# An antibody Fv against an Aspergillus UBX domain-containing protein

The starting design was an antibody Fv that met its target, a UBX domain-containing protein from Aspergillus, mainly through its heavy-chain loops.

Target: MSDRKRVIIRFDWDKFNDVNEKVINIIREDTGTDQFIVQPSYPPVYHPPPLSEDAIEKLKALDGVQLTFPDDEE

Starting Fv: VH: EVQLVQSGAEVKKPGESLKISCKGSGYTFTIELIGWVRQMPGEGLEWLGIIHVDEEDAKYSPSFQGQVTISVDKSINTAYLHWSSLKASDTAMYFCARYRKVDILNGKLIHALDPWGQGTLVTVSS VL: EIQMTQSPSTLSASVGDRVTITCRASQSIGIALAWYQQKPGKAPKLLIYKASTLESGVPSRFSASGSGTEFTLTISGLQPDDFATYYCQQQDVTSSAFGQGTKVEIK

The two are predicted to dock like this:
């Protein structure tokens, strides 16, 4: 059983098109799905299934990707 | 319907400052990308840049970086194009336009310019 | 940055003619290309987006095709209202470059 965290994914608006395909691929490879809740703004806000630590590290390495961890303590 | 109304024509001298405006109206004008396009007399369309209204953050064509400033006052849905010191070569028609999302392809958002403002003619001469 | 090159620069034609305008991108842009029509003293008007999709209200005599680096706009049966300048544009919010334009003039 791997430790997984809920994450909210946001984008720099001017980098979304450069990086979004990579973000979707990371989520799909880690969770088996690219179907998740999307807040429809420009850029959109992603609410994927809980992600592994490995997937989170891959996302952190991407330029223009911002992560928020709603389950982290205050 | 979304409409863009631009400020009136300007006649200026070299070295003067100028700020022209593009006021948007529409029932859900809260998440918009506004672009600026220059057209020199008898010439084609040149993309100057774009601004994200809500974040008040602009991106410029590399060819025009540092030549003009794009800004927005989101409280009144108005974008601006600003020169601190006009040159005769700034004589042109200036259009604003809204980026309308028209699709998503391979994870990329695709936009087209619609609607356009009516244009602002700026004439800079001695 | 991607450069858009349009040809011809000027085209003389008669009512009823078939005209074709070409746009070339310096790098592949897939199908992310729009076409605009502009008449003197007026703002441009969106005709086509995604390389081949007609905007609502655009007459069916307008058509377009292409992908990657080569794109065409065709007017089949040119009408008086079609004498204008036509521009292609890359559909990228961070680099929305236009072609140089093609002026379609009455012969």
């Amino acid at each position: 059983m791997s430790d997984r965290k809920r994450v909210i994914i946001r984008f720099d608006w001017d980098k979304f098109n450069d990086v979004n395909e990579k973000v979707i691929n990371i989520i799909r490879e880690d969770t088996g799905t690219d179907q998740f809740i999307v807040q429809p703004s420009y850029p959109p806000v992603y609410h994927p299934p809980p992600l592994s630590e490995d997937a989170i590290e891959k996302l952190k390495a991407l330029d223009g990707v911002q992560l928020t961890f709603p389950d982290d303590e205050e | 319907e979304v409409q863009l109304v631009q400020s009136g024509a300007e006649v200026k001298k070299p070295g003067e400052s100028l700020k022209i405006s593009c006021k948007g109206s529409g029932y859900t004008f809260t998440i918009e990308l506004i672009g600026w396009v220059r057209q020199m007399p008898g010439e084609g369309l040149e993309w100057l840049g774009i601004i994200h209204v809500d974040e008040e953050d602009a991106k410029y064509s590399p060819s025009f970086q540092g030549q003009v400033t794009i800004s927005v006052d989101k409280s009144i849905n108005t974008a601006y194009l600003h020169w601190s010191s006009l040159k005769a070569s700034d004589t042109a028609m200036y259009f604003c336009a809204r980026y309308r999302k028209v699709d998503i392809l391979n994870g990329k958002l695709i936009h087209a310019l619609d609607p356009w403002g009516q244009g602002t003619l700026v004439t800079v001469s001695s | 940055e991607i450069q858009m090159t349009q040809s011809p620069s000027t085209l003389s034609a008669s009512v009823g003619d078939r005209v074709t305008i070409t746009c070339r991108a310096s790098q592949s842009i897939g199908i992310a290309l729009a076409w605009y029509q502009q008449k003197p003293g007026k703002a441009p008007k969106l005709l086509i987006y995604k390389a081949s999709t007609l905007e609502s209200g655009v007459p069916s005599r307008f058509s377009a095709s292409g992908s990657g680096t080569e794109f065409t706009l065709t007017i089949s049966g040119l009408q008086p209202d079609d004498f204008a300048t036509y521009y292609c544009q890359q559909q990228d919010v961070t680099s929305s470059a236009f072609g140089q334009g093609t002026k379609v003039e009455i012969k």

Binder residues carry H: or L: and are numbered sequentially along each chain, not by an antibody scheme; target residues have no prefix. All structures and binding effects described here were predicted, not measured.

H:Leu33 and H:His52 lay against Trp13 and Tyr42, both in target loops, with H:Ile50, H:Asp57 and H:Lys59 also around the tryptophan. CDR-H3 touched Tyr42 and the helical residues Phe16, Asn17 and Asn20, while L:Thr94 met Asp14.

## CDR-H1 and the CDR3 loops

With H:Thr28 changed to Gly, predicted affinity stayed about level. Neither version of this CDR-H1 residue held a contact with the target. Elsewhere, H:Glu32 gained a hydrogen bond to the Tyr42 backbone and H:Asp57 lost its packing against Trp13. The starting design remained the current lead.

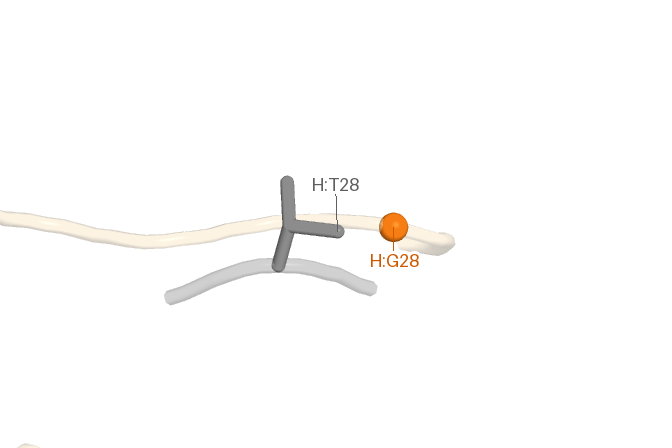
H:Thr28 to Gly, with the old binder overlaid on the new pose and no target residue near enough to draw; close-ups show old side chains gray, new ones orange and target residues blue. Throughout, dashed lines are the polar contacts of just the one model drawn; the text counts only contacts that most of the models share.

The next mutant combined H:His111 to Phe with L:Thr94 to Ile, and was predicted to bind more tightly. H:Phe111 kept the CDR-H3 contact with Tyr42, while L:Ile94 in CDR-L3 reached Trp13 as well as Asp14. The H:Glu32 hydrogen bond appeared here too. Less polar side chains plausibly suited the target's aromatic rings, though neither mutation could be credited alone. This became the current lead.

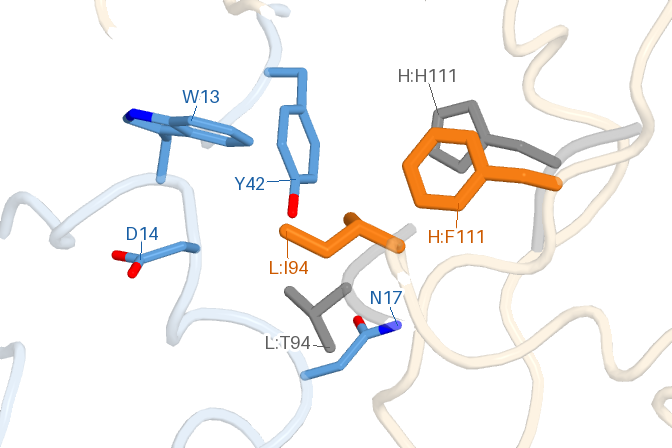
H:His111 to Phe and L:Thr94 to Ile, with Trp13, Asp14, Asn17 and Tyr42.

The H:Asn106 to Arg mutation in CDR-H3 compromised predicted affinity. Arginine, like asparagine, only grazed Glu21, forming no salt bridge, and L:Ile94 lost its contact with Asp14.

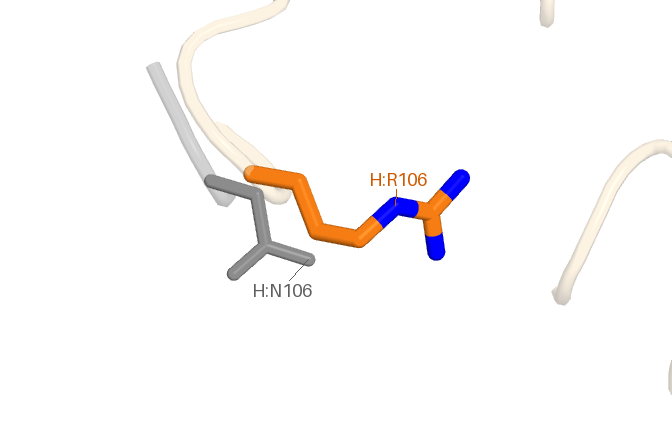
H:Asn106 to Arg, with no target residue near enough to draw.

## Around Trp13 and Tyr42

Carrying H:Leu33 to Ile and H:Ile104 to Leu, the binder was expected to form a far weaker interaction than the current lead. H:Leu33 had bridged Trp13 and Tyr42, whereas H:Ile104 in CDR-H3 had only brushed Asn20. The mutant could not be placed reliably, so its contacts were unknown. Branching nearer the backbone at H:33 may have spoiled the fit, but the two mutations were not separated.

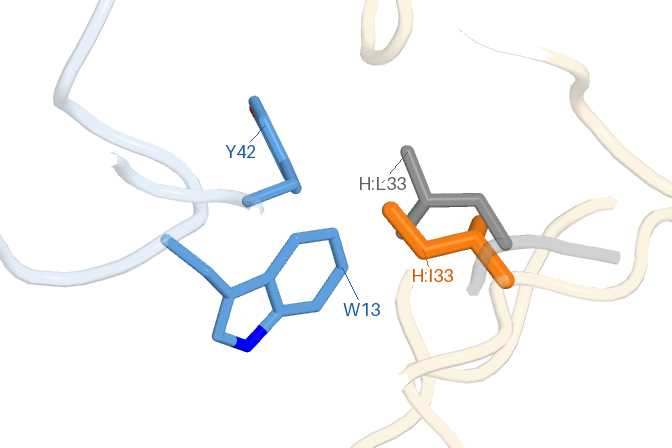
H:Leu33 to Ile, with Trp13 and Tyr42.

When H:Lys59 in CDR-H2 was changed to Tyr, computed affinity fell. In the current lead, the lysine lay along Trp13 and formed a salt bridge with Asp14; tyrosine kept only the Trp13 contact. L:Ile94 also lost Trp13, although L:Val93 gained Tyr42. An aromatic ring apparently could not make up for the charge pair.

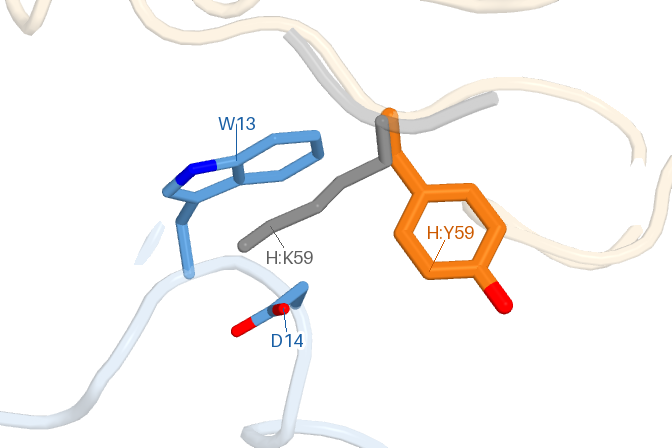
H:Lys59 to Tyr, with Trp13 and Asp14.

H:Leu33 to Met gave a looser binder in the model. Methionine still touched Trp13 and Tyr42, so the partners alone did not explain the loss; leucine's particular shape may have fitted better.

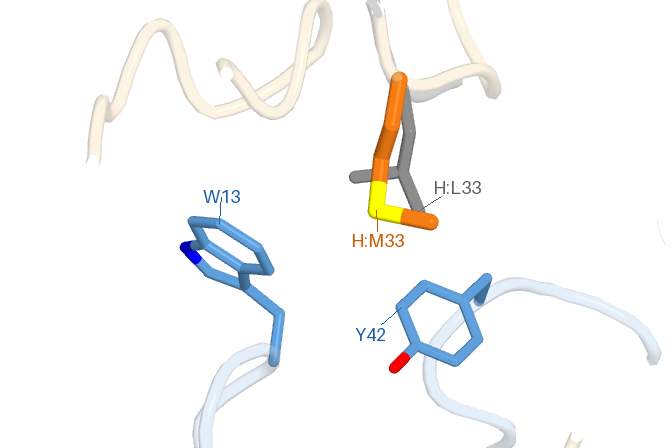
H:Leu33 to Met, with Trp13 and Tyr42.

The H:Phe111 to Leu mutation lowered predicted affinity. Both side chains met Tyr42, suggesting that a flat ring complemented the tyrosine better than a smaller aliphatic group.

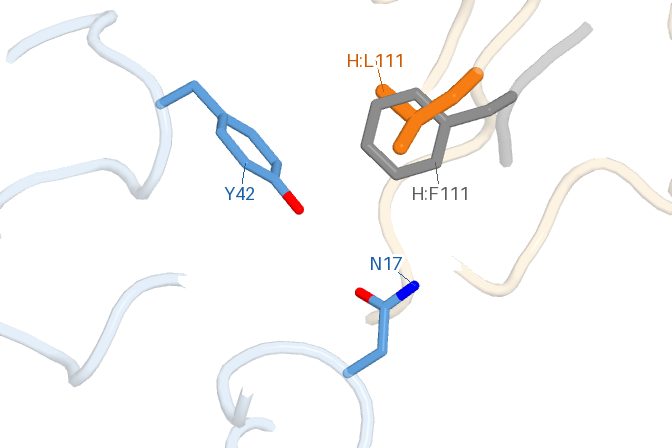
H:Phe111 to Leu, with Asn17 and Tyr42.

With H:His52 to Asp and H:Phe111 to Tyr, the modelled interaction was much weaker, and no trustworthy pose emerged. The CDR-H2 histidine had rested against Trp13 and hydrogen-bonded to the Tyr42 backbone, while the phenylalanine had also met Tyr42. A new charge or a new hydroxyl beside these rings could have been responsible.

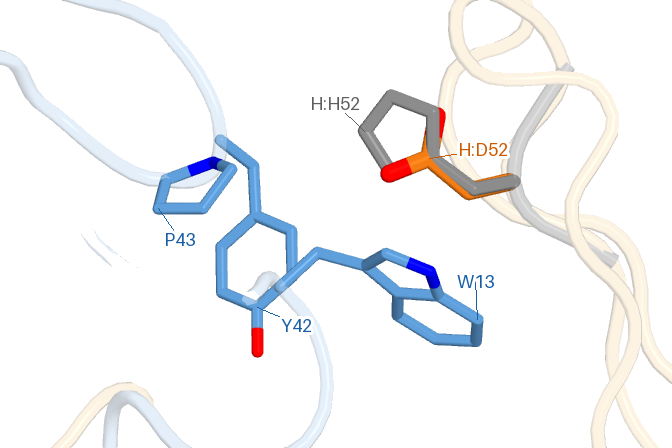
H:His52 to Asp, overlaid on the earlier design's pose, with Trp13, Tyr42 and Pro43.

## The light-chain edge

Changing L:Asp92 to Leu and L:Val93 to Leu left expected affinity about the same. The backbone hydrogen bond from L:92 to Asn17 gave way to a glancing contact, while L:93, previously just brushing Asn17, settled against Trp13 and Tyr42. H:Glu32 gained contact with Ser41, and H:Lys101 and H:Lys108 gained hydrogen bonds to the Pro40 and Asn17 backbones, respectively. The added contacts brought no net benefit, and the current lead was kept.

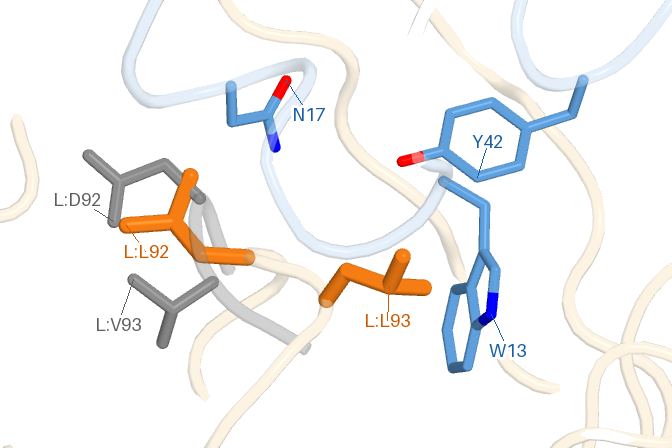
L:Asp92 to Leu and L:Val93 to Leu, with Trp13, Asn17 and Tyr42.

L:Asp92 to Ser was predicted to bind about as tightly as the current lead, and was not kept either. Serine made no lasting target contact, but H:Lys108 again bonded to the Asn17 backbone, perhaps offsetting the lost hydrogen bond.

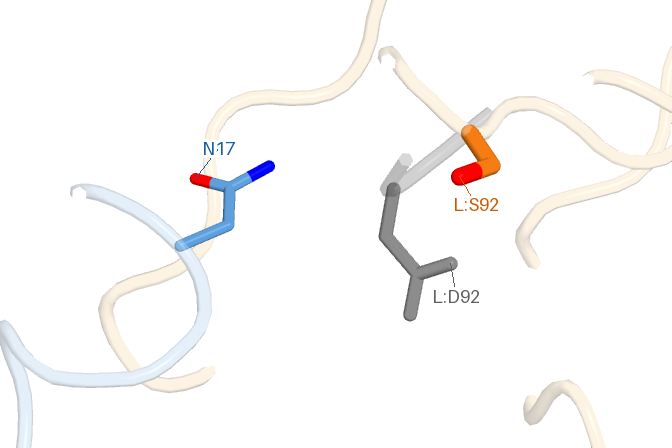
L:Asp92 to Ser, with Asn17.

## CDR-H1 and CDR-H2 beside Tyr42

Together, H:Glu32 to Gly and H:His52 to Ser reduced computed affinity. Both original residues had hydrogen-bonded to the Tyr42 backbone. Glycine made no steady contact and serine kept only Trp13, so the lost polar anchoring was a likely cause, with each mutation's share unknown.

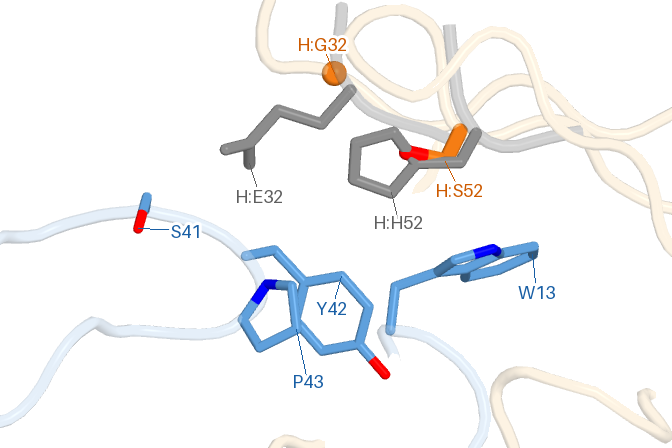
H:Glu32 to Gly and H:His52 to Ser, with Trp13, Ser41, Tyr42 and Pro43.

Carrying H:Leu33 to Phe, the binder made a weaker predicted interaction. The ring still touched Trp13 and Tyr42, and H:Lys101 gained contact with Tyr42, but the H:Glu32 hydrogen bond disappeared. As with methionine, being hydrophobic was seemingly not enough to replace leucine.

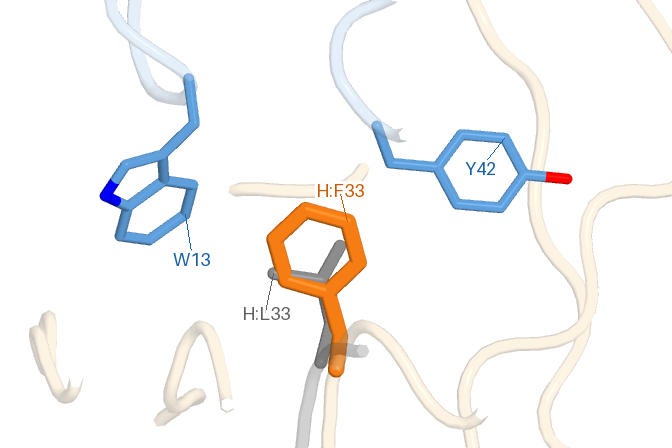
H:Leu33 to Phe, with Trp13 and Tyr42.

With H:His52 to Asn and H:Glu55 to Met, both in CDR-H2, predicted affinity dropped sharply. Asparagine stayed against Trp13 but lost the bond to the Tyr42 backbone, as did H:Glu32. Methionine only skimmed Trp13, which the glutamate had lain against. The hold on both aromatic residues seemed to loosen, though neither mutation could be singled out.

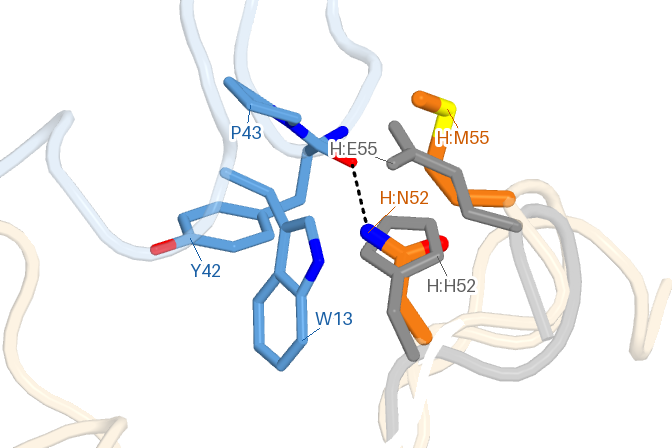
H:His52 to Asn and H:Glu55 to Met, with Trp13, Tyr42 and Pro43.

## Along CDR-H3

H:Leu109 to Tyr produced a tighter binder in the model. Tyrosine preserved the contacts with Phe16 and Tyr42 and the backbone hydrogen bond to Asn17, and also reached Pro44 in a target strand. The longer aromatic side chain probably covered more of this hydrophobic patch. The mutant became the current lead.

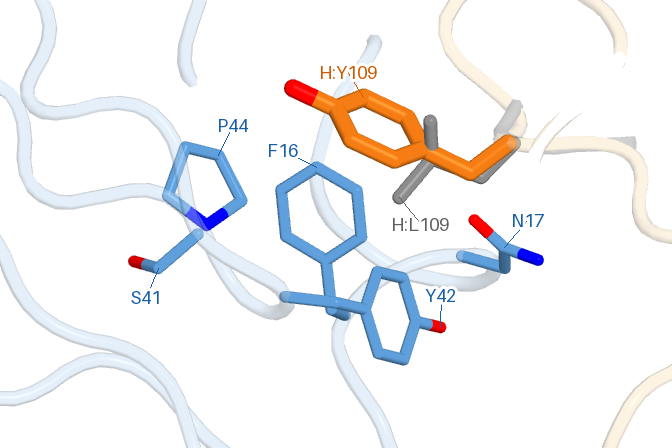
H:Leu109 to Tyr, with Phe16, Asn17, Ser41, Tyr42 and Pro44.

The H:Leu113 to Phe mutation boosted predicted affinity and was carried forward. Neither residue made sustained contact with the target, so the contacts offered no explanation; support for the CDR-H3 conformation was one possibility.

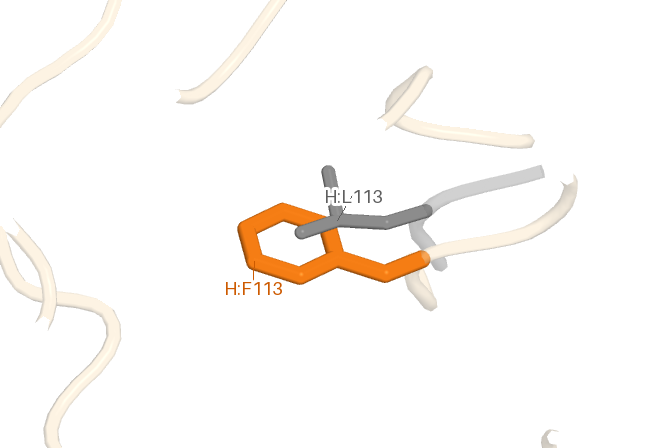
H:Leu113 to Phe, with no target residue near enough to draw.

## What the target wants

That last mutant was the best overall, with a confidently modelled interface and far better predicted binding than the start. It carried H:Leu109 to Tyr, H:His111 to Phe, H:Leu113 to Phe and L:Thr94 to Ile.

Final Fv: VH: EVQLVQSGAEVKKPGESLKISCKGSGYTFTIELIGWVRQMPGEGLEWLGIIHVDEEDAKYSPSFQGQVTISVDKSINTAYLHWSSLKASDTAMYFCARYRKVDILNGKYIFAFDPWGQGTLVTVSS VL: EIQMTQSPSTLSASVGDRVTITCRASQSIGIALAWYQQKPGKAPKLLIYKASTLESGVPSRFSASGSGTEFTLTISGLQPDDFATYYCQQQDVISSAFGQGTKVEIK

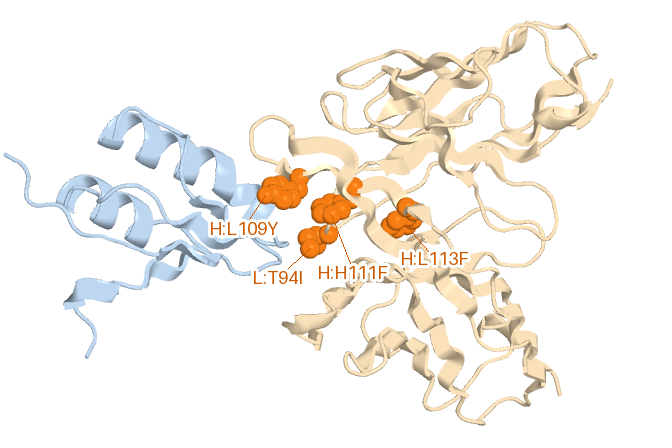
The final complex, with the target pale blue, the binder pale orange and side chains that differ from the start as orange spheres.

The predictions favored close enclosure of Trp13 and Tyr42: leucine at H:33 between them, phenylalanine at H:111 against Tyr42, and tyrosine at H:109 extending across Phe16 and Pro44. Isoleucine at L:94 belonged to this arrangement, though its benefit was never isolated, and phenylalanine at H:113 helped without a steady target contact.

They also favored keeping the polar anchors: H:Lys59 opposite Asp14, and H:Glu32 and H:His52 at the Tyr42 backbone, although those two were changed only alongside other mutations. H:28 and L:92 tolerated the replacements tried. The predictions argued against reshaping H:Leu33, replacing H:His52, shrinking H:Phe111 to leucine, trading the H:Lys59 charge for a ring, or placing arginine at H:106.